A binder for this site on the bacterial IS3510f transposase had to meet two kinds of chemistry at once. A helix and its neighbouring strands and loops placed nonpolar side chains, which favor burial, beside charged ones, which need polar partners when they lose their water.

Target sequence: MSPEHSIDIFLGLDVGKSEHHACALDRDGNKVFDKPLPQLESELAGVFHQLQELGTVLVIVDQPNTIGALPIAVARDCGCEVGYLPGLAMRKAADLYPGRAKTDKRDAFIIADTEASRV

Starting antibody Fv: VH: QVQLVQSGAEVRKPGASVTVSCKTSGYTFTSYRIVWVRQAPGQGLEWMGVIYPPTGNPYFAQKFKGRVTLTRDTSTSTVFMELSSLRSDDTAIYYCARGPPAFALIPDDNYGDFWGQGTLVTVSS VL: DIVMTQSPLSLPVTPGEAASISCRSSQSLLFIEGDSFLDWYLQKPGQSPQLLIYLNSNRYTGVPHRFSGSGSGTEFTLKISRVEAEDVGVYYCMQTFYGRTFGQGTKVEIK

The predicted pose of the binder on its target:
Amino acid sequence: MSPEHSIDIFLGLDVGKSEHHACALDRDGNKVFDKPLPQLESELAGVFHQLQELGTVLVIVDQPNTIGALPIAVARDCGCEVGYLPGLAMRKAADLYPGRAKTDKRDAFIIADTEASRV
Amino acid sequence: QVQLVQSGAEVRKPGASVTVSCKTSGYTFTSYRIVWVRQAPGQGLEWMGVIYPPTGNPYFAQKFKGRVTLTRDTSTSTVFMELSSLRSDDTAIYYCARGPPAFALIPDDNYGDFWGQGTLVTVSS
Amino acid sequence: DIVMTQSPLSLPVTPGEAASISCRSSQSLLFIEGDSFLDWYLQKPGQSPQLLIYLNSNRYTGVPHRFSGSGSGTEFTLKISRVEAEDVGVYYCMQTFYGRTFGQGTKVEIK
């Protein structure tokens, strides 16, 4: 546990089998990344390394088991913090964001924005 | 027009600290990252670190962790690099440079490369 | 740390000739969508460095078309199709994949 570490960058991942939708925000809510990420170790690590140039990174997944296990493992190997936003909390957070159709892109943004607001 | 103007040359003894300032103008200070690079006499370029001006967060090359500090003052659009526990092999020209846009993880057409004039720091006993 | 190795370290050229500078990384710089996080810089005598190429193959604004970057993953090449007198200086590759690391530099000079 890093009791005095502050999180600077919040990366929300809406996890999927072959790729994830990723959205990263800084503490002020500026969007610094908003793209799909393949389920591939080297490409995940690449994005995490790029975000680390901006500050201490928290990687937030909506599902931590099975398909979410790879980005969690890679994030820890890169020195990022890891968290998750459970499905029920995600559903409640989504109700606060009026939007058009639900998409993986929208869900990744909600994941990141919800955690940025908590911290 | 974009400018990065660095503070003047410094002479220090081993064990001391030095601070080099980098004052920016001609653009929105928080829109771009600022990198620091040094070059020892007759040697190549060596990256030291980068600062994310919107929040002031630094990221350092492993070699310099624990000895370098990067800070910024948004009211004066200035970045400061402090190097502590100086050794004679820290003698170099220190450059600040505008890096990629702050909010673009992957560089694009808005990448604007501008360098300071360099600051000679001499460390001698 | 990612190590960047340039060759040659010294490159005398005749004006009008082509020049080619190689850069090798100790690990892949390949990123999503096929980009490689590799930049090329030129430092002319007595000047600050200047960006030539970013993301391996993109010419920075105002850089002449005689400069081109190619390669992928761990192997990269900067080519100058017809060297001019103003092209003399030291060329550096720099990885930006994980932190930043310069190669040793390649000094290009007119012979």

All structures and binding outcomes here were computed predictions, and none was measured. Numbering runs sequentially along each chain, without an antibody scheme, and residues with no heavy-chain or light-chain label belong to the target.

In the starting model, the light chain lay along the helix around Gly46 and Gln50, while the heavy chain covered its end at Glu53 and Leu54 and the adjoining surface. Each variant was made from the parent, meaning the best design so far, and compared with it.

Heavy-chain P54K replaced a CDR-H2 proline that only grazed Asp26 and Asp28. After this replacement, the predicted affinity was higher, and the variant became the parent. The lysine formed salt bridges with both aspartates, and its fit to this acidic loop probably supplied the gain. Its neighbours also adjusted: heavy-chain Tyr52 lost its hydrogen bond to Asp26, and heavy-chain Thr55 took over contacts with Asp8 and the Leu54 backbone from heavy-chain Asn57.

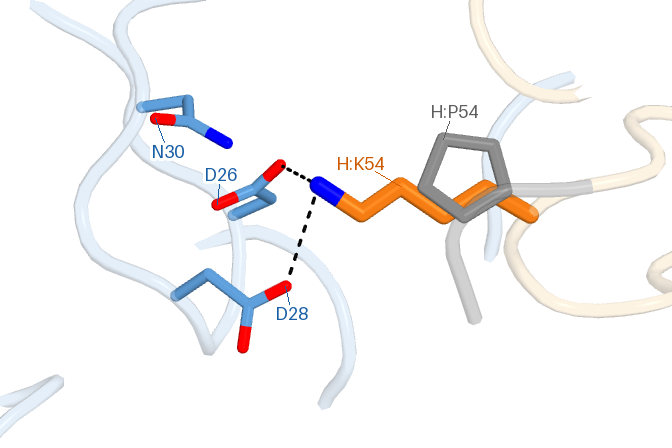
Heavy-chain P54K, with the old side chain gray, the new one orange, and target Asp26, Asp28 and Asn30 blue. Throughout, dashed lines are the polar contacts of just the one model drawn; the discussion ignores those that don't recur across predictions.

Light-chain R100K exchanged the CDR-L3 arginine that formed a salt bridge with Glu53. Per the model, binding moved sharply downward. The complex could not be placed reliably, so no new contacts could be read. Since lysine kept the charge, arginine's reach or its broad, hydrogen-bonding guanidinium group probably mattered.

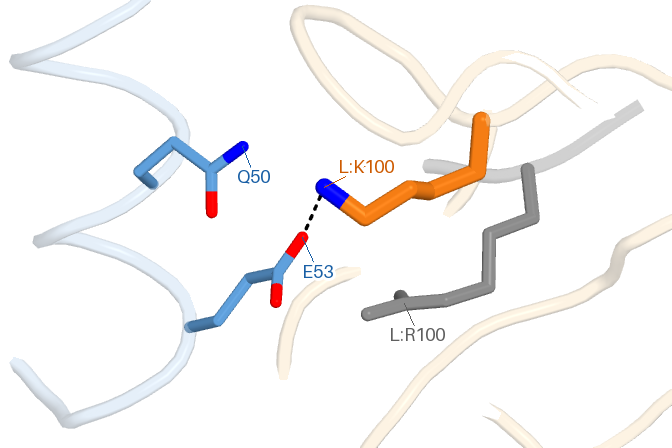
Light-chain R100K with target Gln50 and Glu53.

Light-chain F97L removed a CDR-L3 ring lying against Ser42, Ala45, Gly46 and His49. On this prediction, the replacement made binding much weaker. Of those contacts, leucine kept only Gly46, although its backbone hydrogen-bonded to Gln50 and contacts shifted elsewhere. The flat ring apparently covered this stretch of small helix residues better than a branched side chain could.

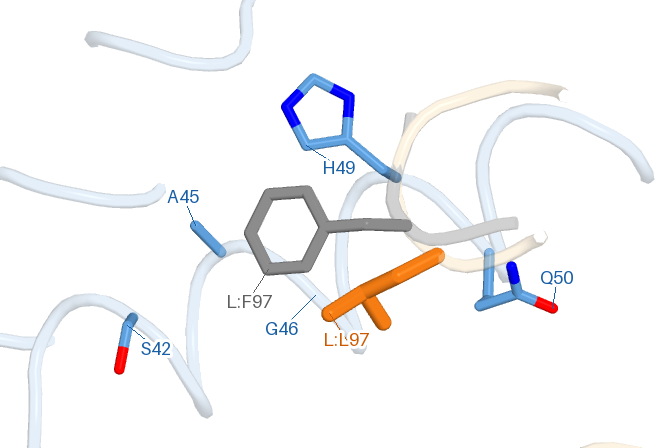
Light-chain F97L with target Ser42, Ala45, Gly46, His49 and Gln50.

Light-chain Y98L changed the adjacent tyrosine, which rested on His49. The variant was predicted to keep roughly the parent's affinity and was not carried forward. Leucine also rested on His49, suggesting that this contact required neither a ring nor a hydroxyl.

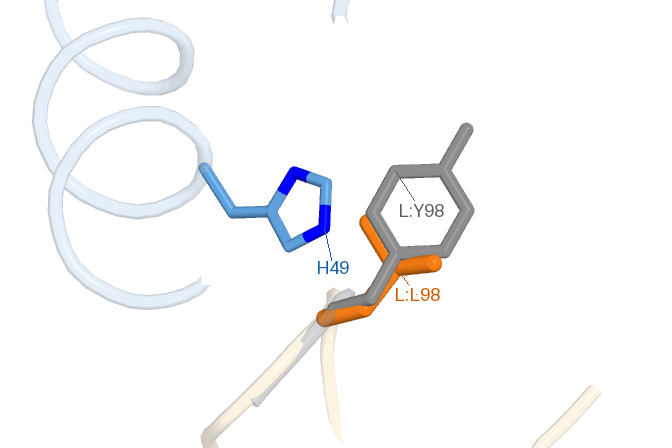
Light-chain Y98L with target His49.

Heavy-chain R33K altered a CDR-H1 arginine that hydrogen-bonded to Gln50, paired with Glu53 and touched Leu54. The model's call was that binding went down. Lysine retained only the salt bridge, probably because its single ammonium group could not serve several partners as the guanidinium had.

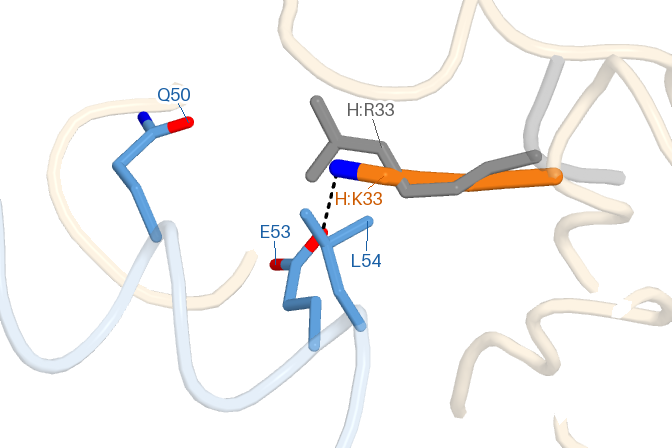
Heavy-chain R33K with target Gln50, Glu53 and Leu54.

Heavy-chain Y52M replaced the CDR-H2 tyrosine lying against Leu54. Predicted binding afterward was much weaker. Methionine still met Leu54, but heavy-chain Lys54 lost its bridge to Asp26, and heavy-chain Thr55 and Asn57 lost hydrogen bonds to the target backbone. The rigid ring may have braced the loop for those interactions.

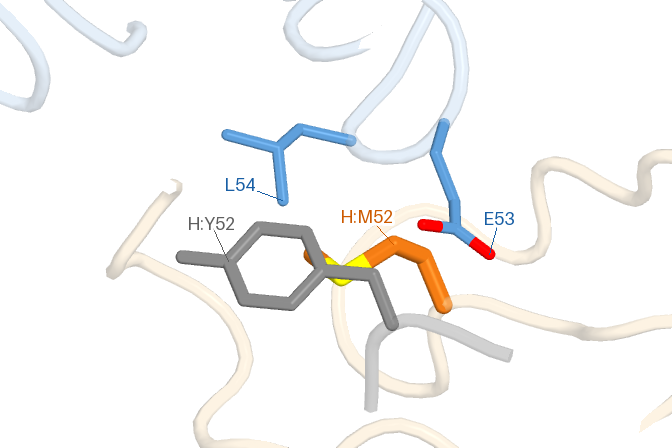
Heavy-chain Y52M with target Glu53 and Leu54.

Heavy-chain K54N put an amide in place of the lysine bridging Asp26 and Asp28. After this replacement, the computed affinity was far lower. No dependable pose emerged, but a short, neutral side chain could not have preserved the salt bridges, which plausibly contributed to the loss.

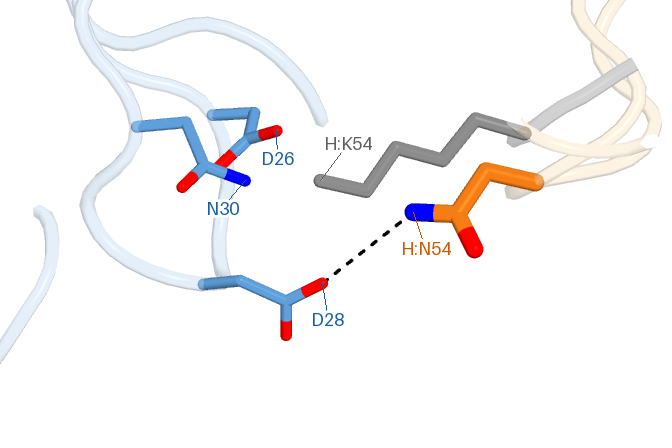
Heavy-chain K54N with target Asp26, Asp28 and Asn30.

Light-chain I32Y enlarged a CDR-L1 residue that touched Lys35 on a target strand. Modelled binding moved downward relative to the parent. Tyrosine hydrogen-bonded to Glu19, lay against Pro36 and Pro38, and bonded through its backbone to Glu43. However, light-chain Phe37 lost Gly46, and light-chain Phe97 lost Ala45 and His49. Accommodating the ring may have cost more along the helix than the new contacts repaid.

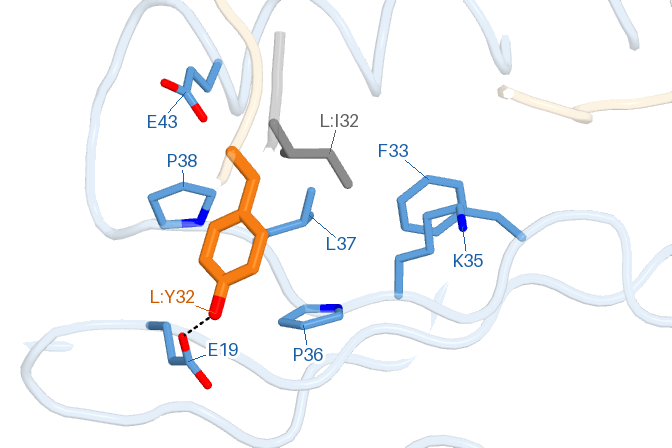
Light-chain I32Y with target Glu19, Lys35, Pro36, Pro38 and Glu43.

Light-chain I32Q substituted glutamine for the same isoleucine beside Lys35. On this prediction, binding became much weaker. The pose was too uncertain to interpret, although together with the tyrosine result it suggested a preference for a compact, nonpolar side chain.

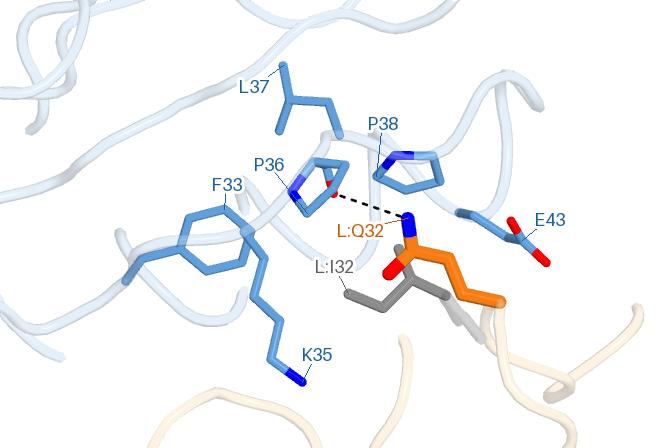
Light-chain I32Q with target Phe33, Lys35, Leu37 and Glu43.

Heavy-chain N57G removed a CDR-H2 side chain that hydrogen-bonded to the backbone of Gln52 and Glu53 and touched Leu54 and Gly55. The variant was expected to lose affinity. Glycine merely brushed Glu53, and some light-chain packing on the helix disappeared. The amide had probably satisfied backbone groups left exposed at the helix end.

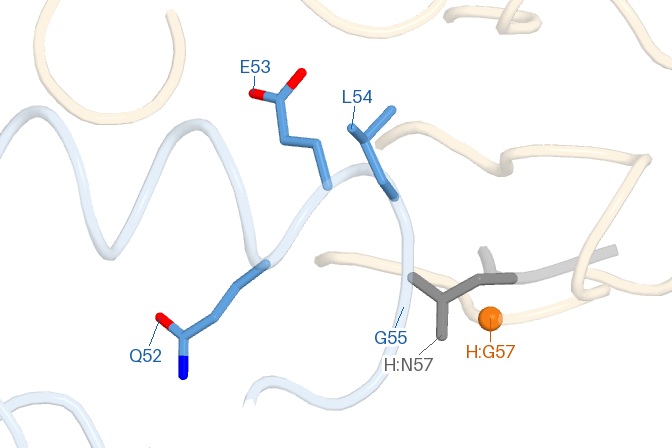
Heavy-chain N57G with target Gln52, Glu53, Leu54 and Gly55.

Heavy-chain K54R exchanged the lysine paired with Asp26 and Asp28 for another cation. The computed call was that binding fell steeply. Arginine made both salt bridges, so the contacts did not explain the result. Positive charge alone was evidently insufficient here.

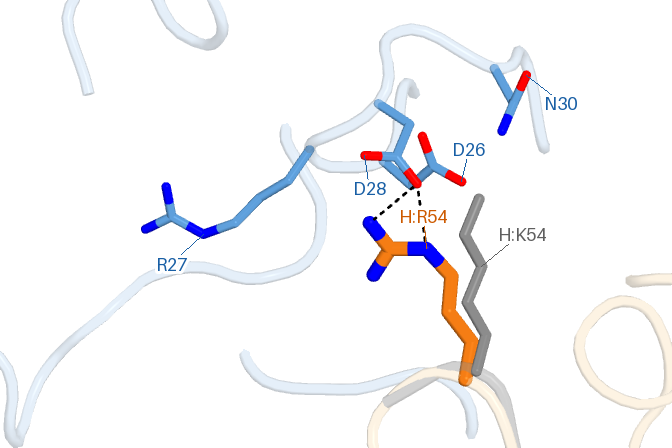
Heavy-chain K54R with target Asp26, Arg27, Asp28 and Asn30.

Light-chain F31H changed the CDR-L1 ring that sat against Val47. Binding after the replacement was predicted to be far weaker. The model settled on no trustworthy arrangement, but a smaller, more polar ring was plausibly a poor partner for valine's hydrocarbon surface.

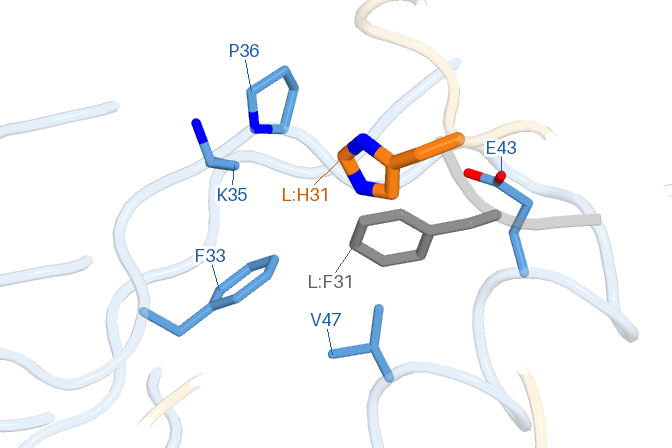
Light-chain F31H with target Phe33, Lys35, Glu43 and Val47.

Heavy-chain Y59H changed the CDR-H2 ring that sat against Glu53. After this replacement, the predicted affinity was higher, and the variant became the parent, with heavy-chain Lys54 retained. Histidine kept the Glu53 contact, added packing against Gln52 and hydrogen-bonded to the Gln52 backbone. Its ring nitrogen probably offered the helix end a better-placed polar partner.

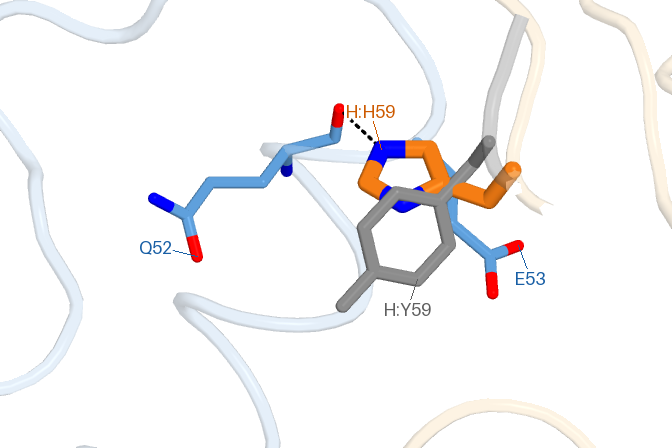
Heavy-chain Y59H with target Gln52 and Glu53.

Heavy-chain T55N replaced a CDR-H2 threonine that touched Asp8 and hydrogen-bonded to the Leu54 backbone. Per the model, binding moved neither appreciably up nor down, and the parent was kept. Asparagine preserved the hydrogen bond without touching Asp8, suggesting that the latter contact contributed little.

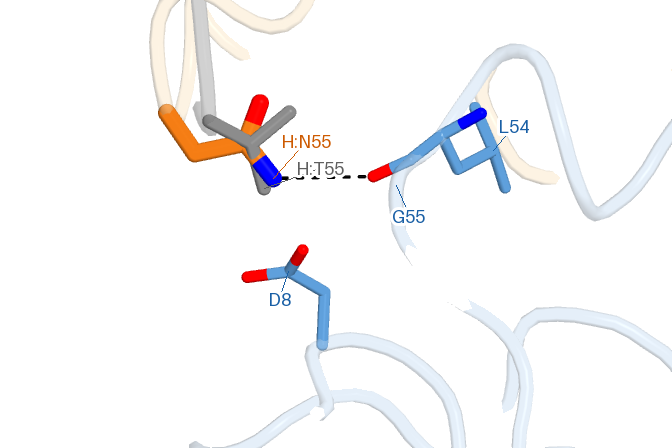
Heavy-chain T55N with target Asp8, Leu54 and Gly55.

Heavy-chain A104K lengthened a CDR-H3 residue that only just reached Val32. On this prediction, binding was essentially no different, so alanine stayed. Lysine found no lasting partner on the target and probably remained in solvent.

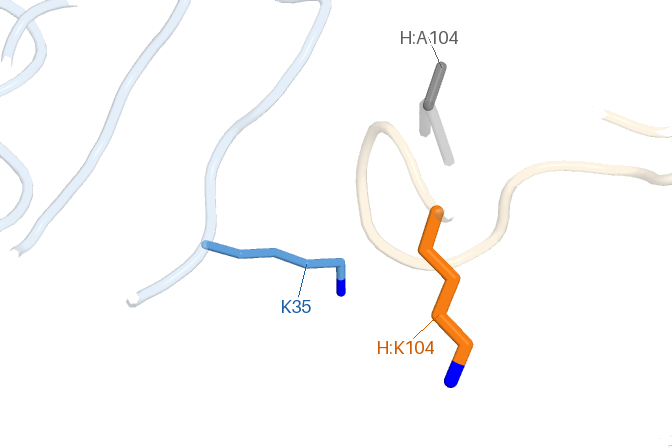
Heavy-chain A104K with target Lys35, the old binder superimposed on the new pose.

Light-chain R100T placed threonine where arginine paired with Glu53. The variant was predicted to lose much of its affinity. Its pose remained unresolved, but threonine lacked both charge and reach, and the loss agreed with the earlier lysine result in pointing to a specific need for arginine.

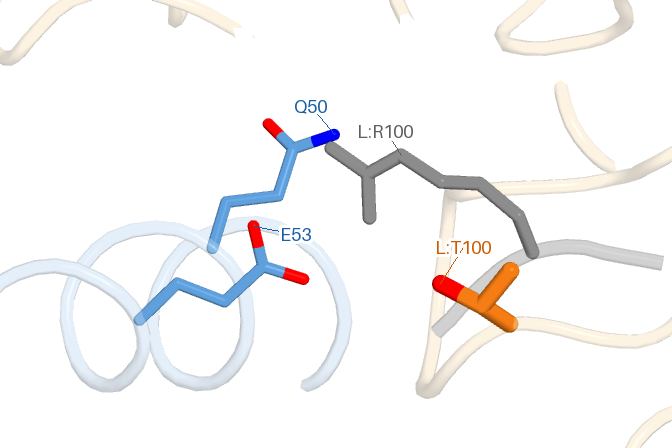
Light-chain R100T with target Gln50 and Glu53.

Heavy-chain A104V added nonpolar bulk to the alanine that skimmed Val32. The model's call was that binding stayed about flat, and the parent was retained. Valine, like lysine, made no persistent target contact, consistent with a position at the margin of the interface.

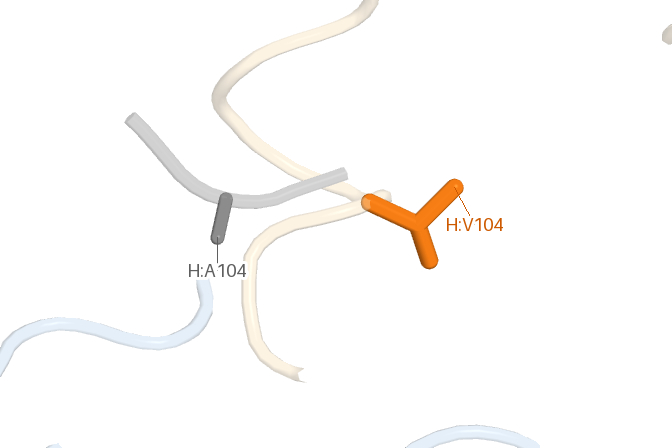
Heavy-chain A104V, with the old binder superimposed on the new pose and no target residue near enough to draw.

The best design overall carried heavy-chain P54K and Y59H with an unchanged light chain. Its predicted binding was far better than that of the starting design, although the modelled interface was only moderately certain.

Final sequence: VH: QVQLVQSGAEVRKPGASVTVSCKTSGYTFTSYRIVWVRQAPGQGLEWMGVIYPKTGNPHFAQKFKGRVTLTRDTSTSTVFMELSSLRSDDTAIYYCARGPPAFALIPDDNYGDFWGQGTLVTVSS VL: DIVMTQSPLSLPVTPGEAASISCRSSQSLLFIEGDSFLDWYLQKPGQSPQLLIYLNSNRYTGVPHRFSGSGSGTEFTLKISRVEAEDVGVYYCMQTFYGRTFGQGTKVEIK

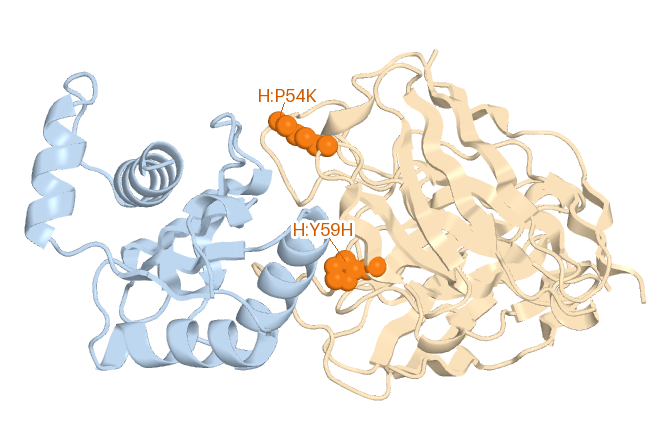
The final complex, with the target pale blue, the binder pale orange and the side chains that differ from the start as orange spheres.

The predictions favored a particular cation at each acidic contact: lysine at heavy-chain 54 for Asp26 and Asp28, and arginines at heavy-chain 33 and light-chain 100 for Glu53. At the helix end, they favored compact hydrogen-bonding partners for the target backbone, namely heavy-chain Asn57 and His59, with either threonine or asparagine at heavy-chain 55. Packing was best served by aromatic rings at heavy-chain Tyr52 and light-chain Phe31 and Phe97, and by the compact, nonpolar light-chain Ile32 against the strand. Light-chain 98 and heavy-chain 104 tolerated the replacements tried without benefiting from them.

The changes to avoid, on these predictions, were swapping lysine and arginine at the salt bridges, removing those charges or the heavy-chain Asn57 amide, trading the three favored packing rings for aliphatic or more polar side chains, and adding bulk or polarity at light-chain 32.